# Side-chain substitutions in a minibinder against a DUF5655 domain-containing protein

The target is a DUF5655 domain-containing protein from Sphingobacteriaceae.

Target sequence: MSWVCPKCERELPKPGQRHYCARVSLDSLFAGRPPELILVFDKILAEVADWDDVLIGTTPNCIVFTRRLTFLVIRPMKKELDIKFYSTVAHPEKPVIKSTAWGKKFENHIRISTLDDIRPGLFAYIRESYGML

Starting binder sequence: SEERRRIVRRFIRAQGFEEPLKDIFKSPRSRAVVYVFAENVLREAQGRGLSEEQALEALKKFLEEVIRVGPSGFLLDRAHRIAKRVKREIRRLQ

In silico complex, binder last:
């Protein structure tokens, strides 16, 4: 059963789960950034939010997608969205720009800026991360 | 999809929800969020083979709850939770 934090209203997998407990709006995350980043985010949201057991929240810099554990973190930047996802193996190949060991798994980053940057491979990476848990 | 978006738009108009959604829809981002989740509810109902009437009833329930919540800086979270609750109810009909 998911739990809604009474302080910040973020929905989390377990009661009392530790998290960044603050109210952060989507508007603040995208303020002053290129409008196309919002369109890119909306397209990712439309796909991923429909997946089973997905919970969505925000932190001061990020939108966080959780299925029991975090599987996708989107950080709006000055010109790009930074897309962070996890895997059990390193991804040194493009379009992954960074793949760093973290315990028994890897943190991977892809940065995209336009709707054309959204390829089926992006969702395959996110789906891999989603399926780890 | 474009078809689901068209169904949602027509339903909002037919139900008279334009006025209750007016303040929410002043924000293009809030409008987009509402459409994302409304379309997801409709997709769930269609994917489970519900009748058109049942699918529109689920969509109506979603939109009524969004209207009750009103404009909010946390509309993403609130609309997502509403959509999940409605989709869970759809699954129980089977």
């Amino acid at each position: 059963m998911s739990w809604v934090c009474p302080k910040c209203e973020r929905e989390l997998p377990k009661p009392g789960q530790r998290h960044y407990c603050a109210r952060v709006s989507l508007d603040s995350l995208f303020a002053g950034r290129p409008p196309e980043l919002i369109l890119v985010f909306d397209k990712i949201l439309a796909e991923v939010a429909d997946w089973d057991d997905v919970l969505i929240g925000t932190t001061p810099n990020c939108i966080v997608f959780t299925r029991r554990l975090t599987f996708l973190v989107i950080r709006p930047m000055k010109k790009e969205l930074d897309i962070k996802f996890y895997s059990t193996v390193a991804h040194p190949e493009k379009p992954v720009i960074k793949s760093t060991a973290w315990g028994k798994k890897f943190e991977n980053h892809i940065r995209i800026s336009t709707l054309d940057d959204i390829r089926p491979g992006l969702f395959a990476y996110i789906r891999e991360s989603y399926g780890m848990l | 999809s474009e078809e689901r978006r068209r169904i949602v738009r027509r339903f909002i108009r037919a139900q008279g929800f334009e006025e209750p959604l007016k303040d929410i829809f002043k924000s293009p981002r809030s409008r987009a969020v509402v459409y994302v989740f409304a379309e997801n509810v409709l997709r769930e109902a269609q994917g489970r083979g519900l009748s058109e009437e049942q699918a529109l009833e689920a969509l109506k329930k979603f939109l009524e709850e969004v209207i009750r919540v009103g404009p909010s800086g946390f509309l993403l979270d609130r609309a997502h939770r509403i959509a999940k609750r409605v989709k869970r109810e759809i699954r129980r009909l089977q």

All structures and outcomes here are predicted rather than measured, so real binding may differ.

## Helix 5 and the loop before it

Variant 1 makes the substitutions F74W and H80K in the starting design, the initial reference, and computed binding goes down. In the reference, the binder's loop residue Phe74 rests against target Arg23. Its His80, on helix 5, hydrogen-bonds to the backbone of target Ala49 and touches target Val54, Leu55 and Ile56. The variant cannot be placed reliably on the target, and the two effects cannot be separated.

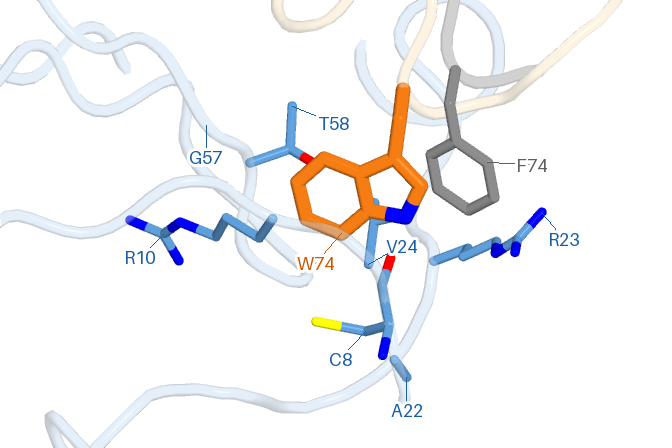
F74W near target Arg10, Arg23 and Thr58, with the old side chain gray, the new one orange and target residues blue. The close-ups each come from a single predicted structure, whose polar contacts are dashed; some don't hold up in repeat predictions, and the text doesn't count them.

Variant 2 combines R78E and K87E on helix 5, which also lowers computed binding. Binder Arg78 and Lys87 form salt bridges with target Glu9 and Asp50, respectively. Glutamates would probably repel these acidic partners, although the variant's bound position is too uncertain to confirm this.

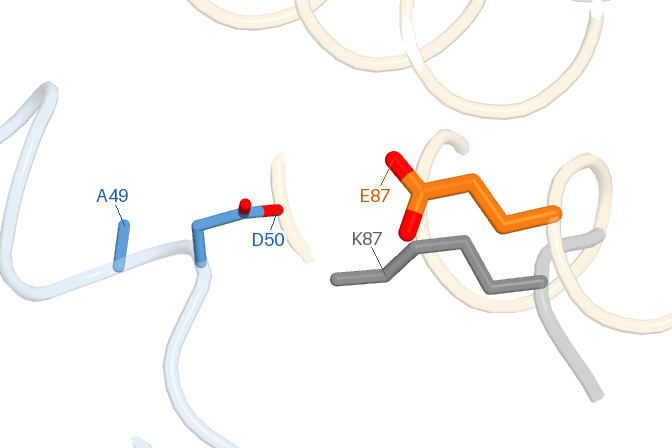
K87E beside target Ala49 and Asp50.

With L76T alone, in variant 3, computed binding falls. Binder Leu76, on helix 5, sits against a hydrophobic patch made of target Leu26, Leu45 and Ile56. No dependable complex emerges with threonine, but a smaller, more polar side chain would plausibly cover this patch less well.

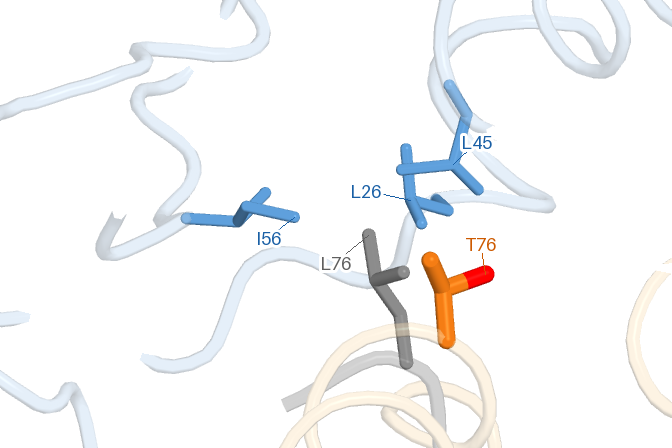
L76T with target Leu26, Leu45 and Ile56.

Variant 4 carries H80Y, and computed binding goes down. Tyrosine keeps an aromatic ring but is longer than histidine, so it may be unable to reproduce the hydrogen bond to the backbone of target Ala49. Its own contacts remain unresolved.

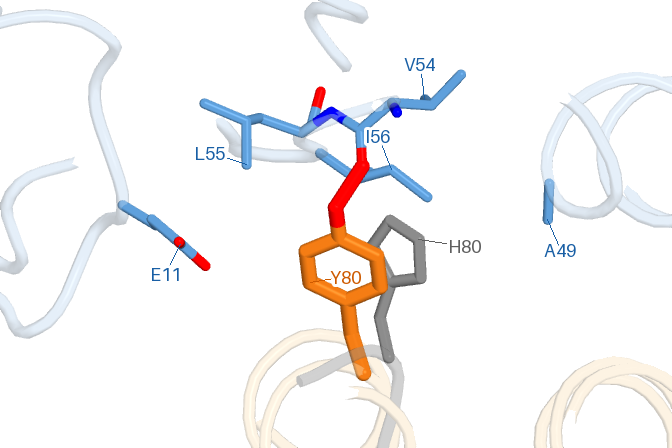
H80Y among target Glu11, Ala49, Val54, Leu55 and Ile56.

Pairing L76H with R81E in variant 5 reduces computed binding. The first substitution brings a polar ring to the hydrophobic patch. The second removes a helix 5 arginine that lies against target Val4 and Glu11 and hydrogen-bonds to the backbone of target Glu9. Either could be responsible, and there is no trustworthy bound arrangement to inspect.

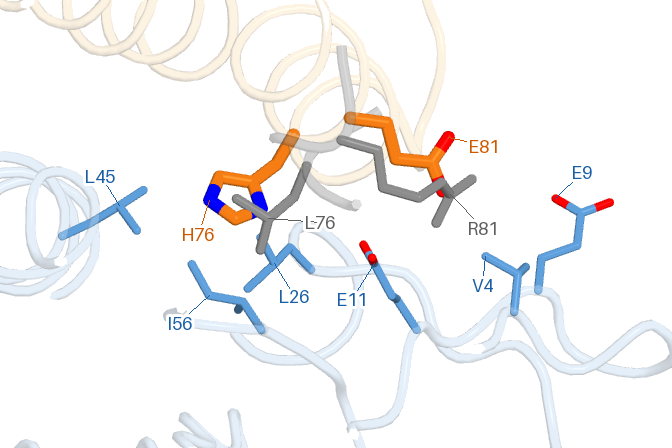
L76H and R81E with target Val4, Glu9, Glu11, Leu26, Leu45 and Ile56.

Variant 6, L76P, sends computed binding down and leaves the binder's placement uncertain. Proline lacks both leucine's reach and a backbone NH, so it may uncover the hydrophobic patch and disturb helix 5. The starting design remains the reference.

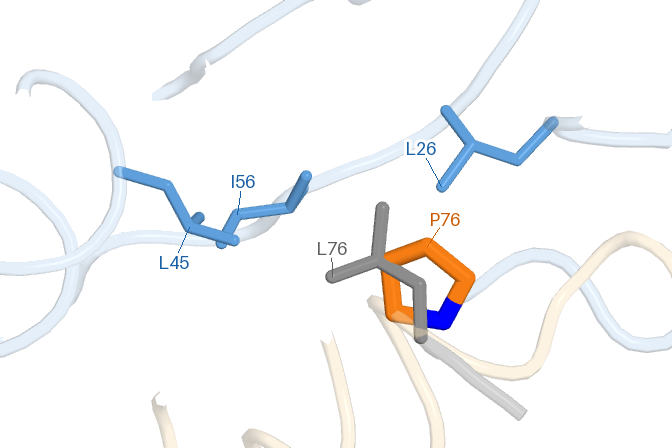
L76P facing target Leu26, Leu45 and Ile56.

Variant 7 introduces D77E, and computed binding goes up sharply. Binder Asp77, on helix 5, only grazes target Glu9, Arg10, Ile56 and Gly57. Glutamate settles against target Gly57 and hydrogen-bonds to both the backbone and side chain of target Thr58. Since the charge is unchanged, the likely advantage is reach: an extra methylene carries the carboxylate to the target strand.

Elsewhere, binder Phe37 gains contact with target Leu45, while binder Arg43 and His80 ease away from target Asp50 and Leu55, respectively. This variant becomes the reference.

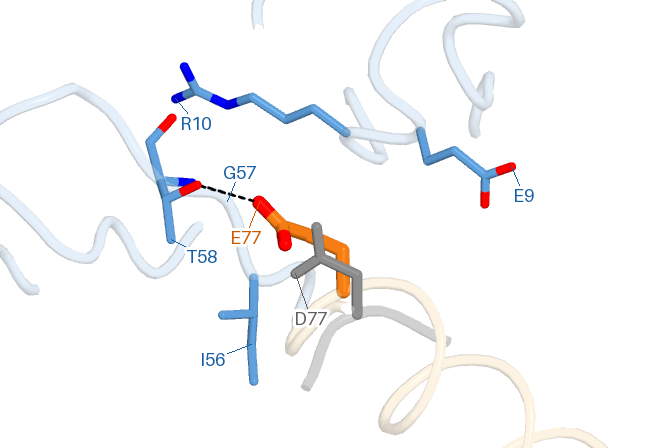
D77E with target Glu9, Arg10, Ile56, Gly57 and Thr58.

## Position 30 on helix 3

Adding S30K in variant 8 brings computed binding down steeply. Binder Ser30 has no lasting contact with the target, whereas lysine forms a salt bridge with target Asp27. That looks favorable, so the contacts do not explain the loss. The reference keeps serine.

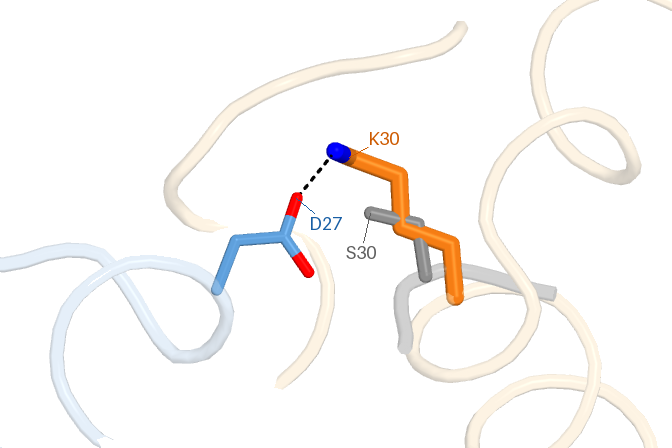
S30K opposite target Asp27.

## Positions 75, 76, 80 and 84

In variant 9, H80A causes a large drop in computed binding. Alanine loses histidine's hydrogen bond to the backbone of target Ala49 and its contact with target Val54 and Ile56, with nothing stable in exchange. A methyl group appears too short to occupy this site.

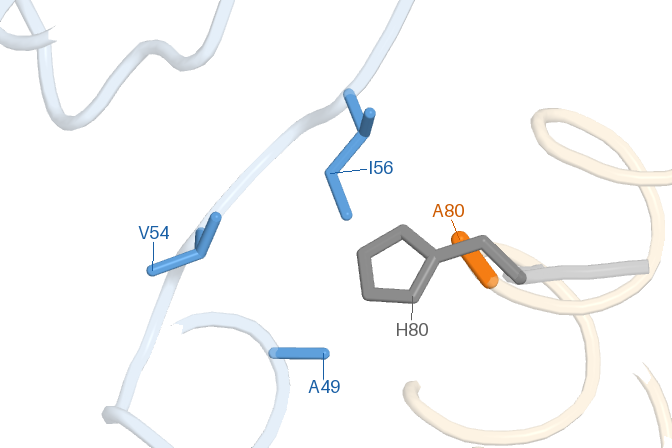
H80A with target Ala49, Val54 and Ile56.

Variant 10 makes K84A, a turn further along helix 5, and computed binding goes far down. Binder Lys84 forms a salt bridge with target Glu11 and a hydrogen bond to the backbone of target Val54, and alanine can supply neither. The hydrogen bonds from binder Asn40 and His80 to the backbone at target Ala46 and Ala49 also disappear, although binder Arg29 gains contact with target Phe30.

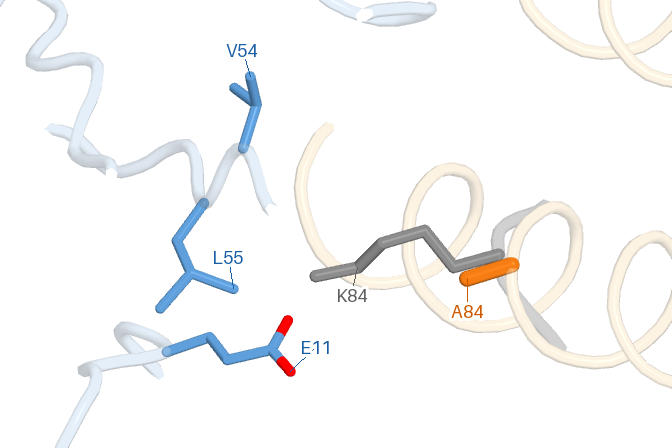
K84A near target Glu11, Val54 and Leu55.

K84H, in variant 11, likewise lowers computed binding greatly. Histidine finds no consistent partner, and binder Arg81 loses touch with target Val4. Histidine is shorter than lysine and mostly neutral, so this result and the alanine one suggest that the position needs length, positive charge or both.

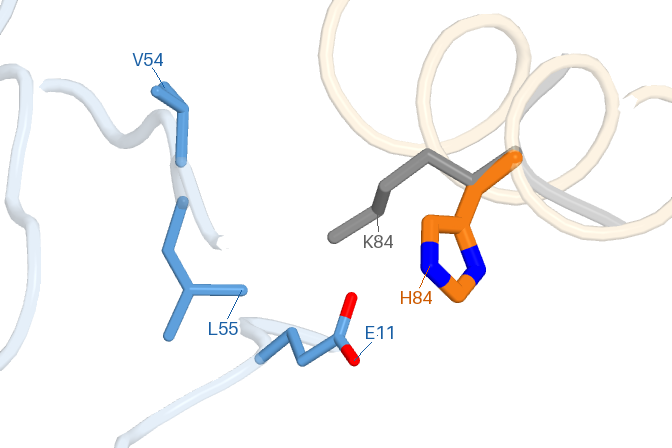
K84H near target Glu11, Val54 and Leu55.

Variant 12 repeats L76P, now alongside binder Glu77, and computed binding falls a long way. Again no reliable complex is predicted. The glutamate apparently cannot compensate for replacing the leucine that covers target Leu26, Leu45 and Ile56 with proline.

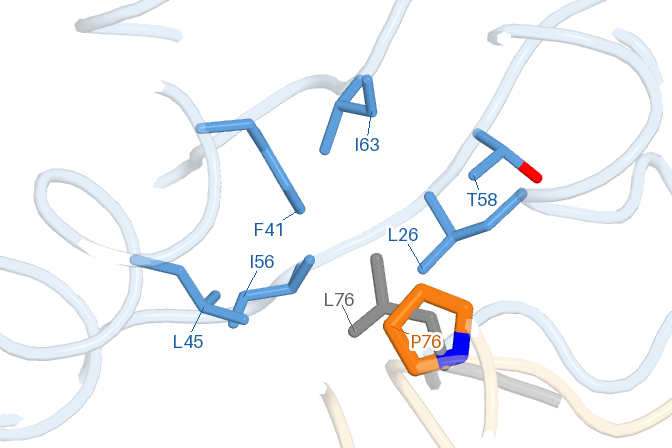
L76P amid target Leu26, Phe41, Leu45, Ile56, Thr58 and Ile63.

Variant 13 places L75T in the loop before helix 5, and computed binding rises. Leucine and threonine both lie against target Arg23, but the backbone of binder Ser72 now hydrogen-bonds to that arginine too. The smaller, polar side chain may let the loop sit more favorably, which would make the benefit indirect. L75T joins D77E in the reference.

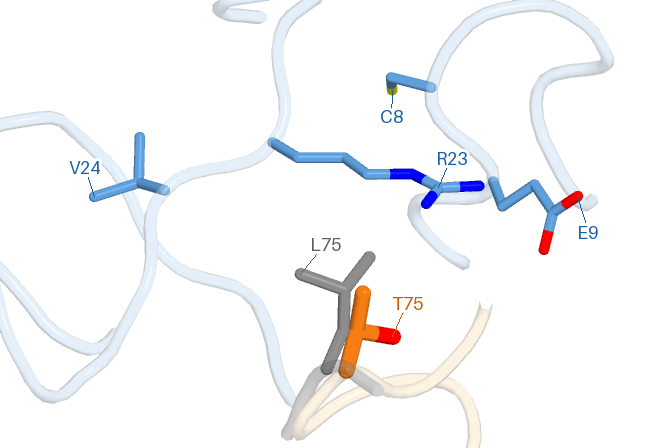
L75T with target Cys8, Glu9, Arg23 and Val24.

With H80F, in variant 14, computed binding goes down. Phenylalanine touches target Ala49, Val54, Leu55 and Ile56, but its ring cannot donate histidine's hydrogen bond. Binder Glu77 gains contact with target Arg10, while binder Phe37 and Leu76 lose contact with target Ala49 and Leu45, respectively. Taken with tyrosine and alanine, this suggests that the site prefers a compact ring able to bond to the target backbone.

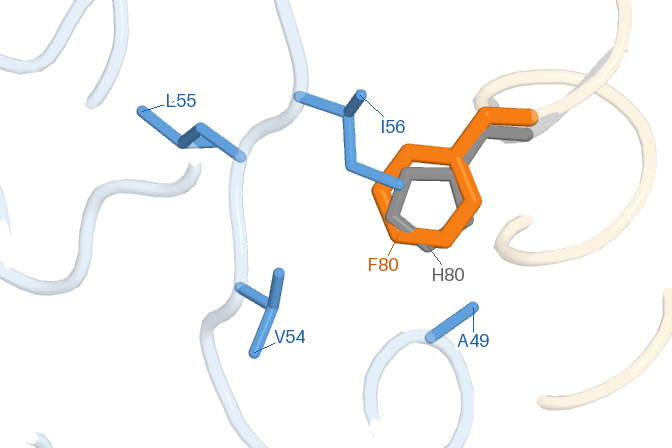
H80F against target Ala49, Val54, Leu55 and Ile56.

## Helix 3 and position 77

Variant 15 combines R29I and S30K on helix 3, and computed binding goes up. In the reference, binder Arg29 lies along target Leu26, Asp27 and Ile38 and forms a salt bridge with target Asp42. Isoleucine gives up the bridge, keeps the other contacts and adds target Phe30 and Phe41, whose rings suit a hydrophobic side chain. Binder Lys30 pairs with target Asp27, and binder Arg5, on helix 1, takes over the bridge to target Asp42.

Binder Glu44 also no longer sits near the like-charged target Asp50, while the hydrogen bonds from binder Asn40 to target Ala46 and from binder Ser72 to target Arg23 are lost. S30K alone is strongly unfavorable on an earlier reference, so better hydrophobic contact is a plausible explanation. However, R29I is never tested alone, and the gain belongs to the pair. Both substitutions are carried forward.

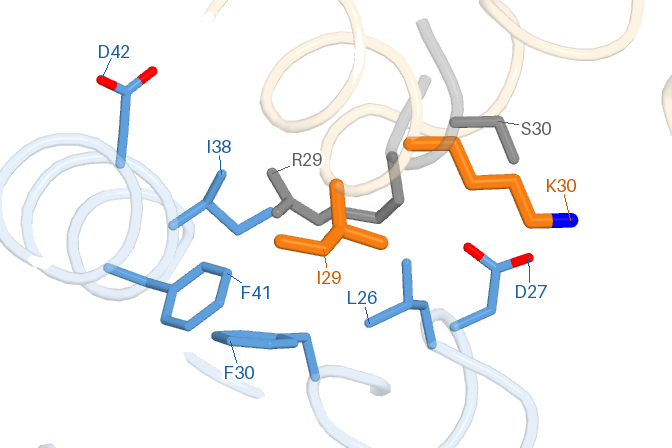
R29I and S30K with target Leu26, Asp27, Phe30, Ile38, Phe41 and Asp42.

Variant 16 carries F37Y and E77S, and computed binding holds about level. On helix 3, tyrosine keeps phenylalanine's contact with target Leu45 and adds target Ala49. Serine gives up glutamate's contacts with target Gly57 and Thr58 and instead hydrogen-bonds to the backbone of target Glu9 and Glu11. Binder His80 shifts its hydrogen bond from the backbone of target Ala49 to that of target Val54. Serine may offer an alternative attachment, or the substitutions may offset each other. Neither is kept.

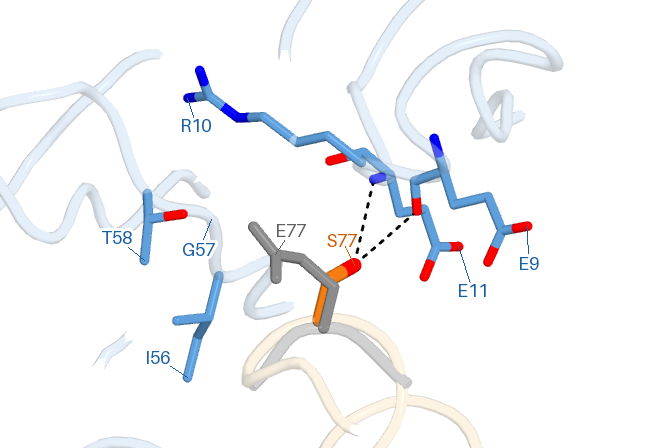
E77S with target Glu9, Arg10, Glu11, Ile56, Gly57 and Thr58.

R43E, in variant 17, leaves computed binding essentially unchanged. Binder Arg43, on helix 3, hydrogen-bonds to the backbone of target Ala46 and forms a salt bridge with target Asp50. Glutamate loses both and puts a negative charge near that aspartate, so the contacts do not account for this tolerance. The reference keeps arginine.

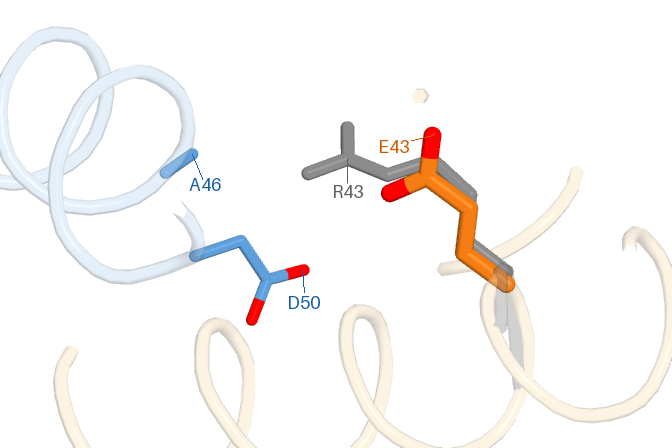
R43E beside target Ala46 and Asp50.

## The whole interface

The best design overall is variant 15, which carries R29I, S30K, L75T and D77E. Its computed binding is far above that of the start, and its interface is predicted with confidence.

Final binder sequence: SEERRRIVRRFIRAQGFEEPLKDIFKSPIKRAVVYVFAENVLREAQGRGLSEEQALEALKKFLEEVIRVGPSGFTLERAHRIAKRVKREIRRLQ

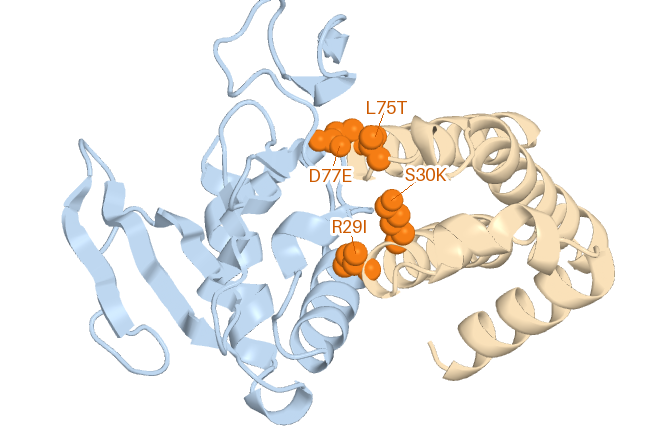
The final complex, with the target pale blue, the binder pale orange and side chains that differ from the start as orange spheres.

The predictions favor a binder anchored through helix 5. They favor leucine at position 76 for the hydrophobic patch around target Leu26 and Ile56, and glutamate over aspartate at 77 to reach target Thr58. Histidine is preferred at 80, where it bonds to the target backbone, and a long, positive lysine at 84, opposite target Glu11. Binder Arg78, Arg81 and Lys87 complement target Glu9 and Asp50, though their importance is tested only in paired substitutions.

Beyond that helix, the predictions favor threonine at binder position 75, along with the combination of binder Ile29 against target Phe30, Ile38 and Phe41 and binder Lys30 near target Asp27. Binder Val36 and Phe37 cover target Leu45, while binder position 43 tolerates either charge.

The predictions disfavor threonine or proline at binder position 76, alanine or a larger aromatic ring at 80, alanine or histidine at 84, and reversing the charges at 78 and 87 together. They also disfavor S30K alone, which shows that an added salt bridge need not raise computed binding.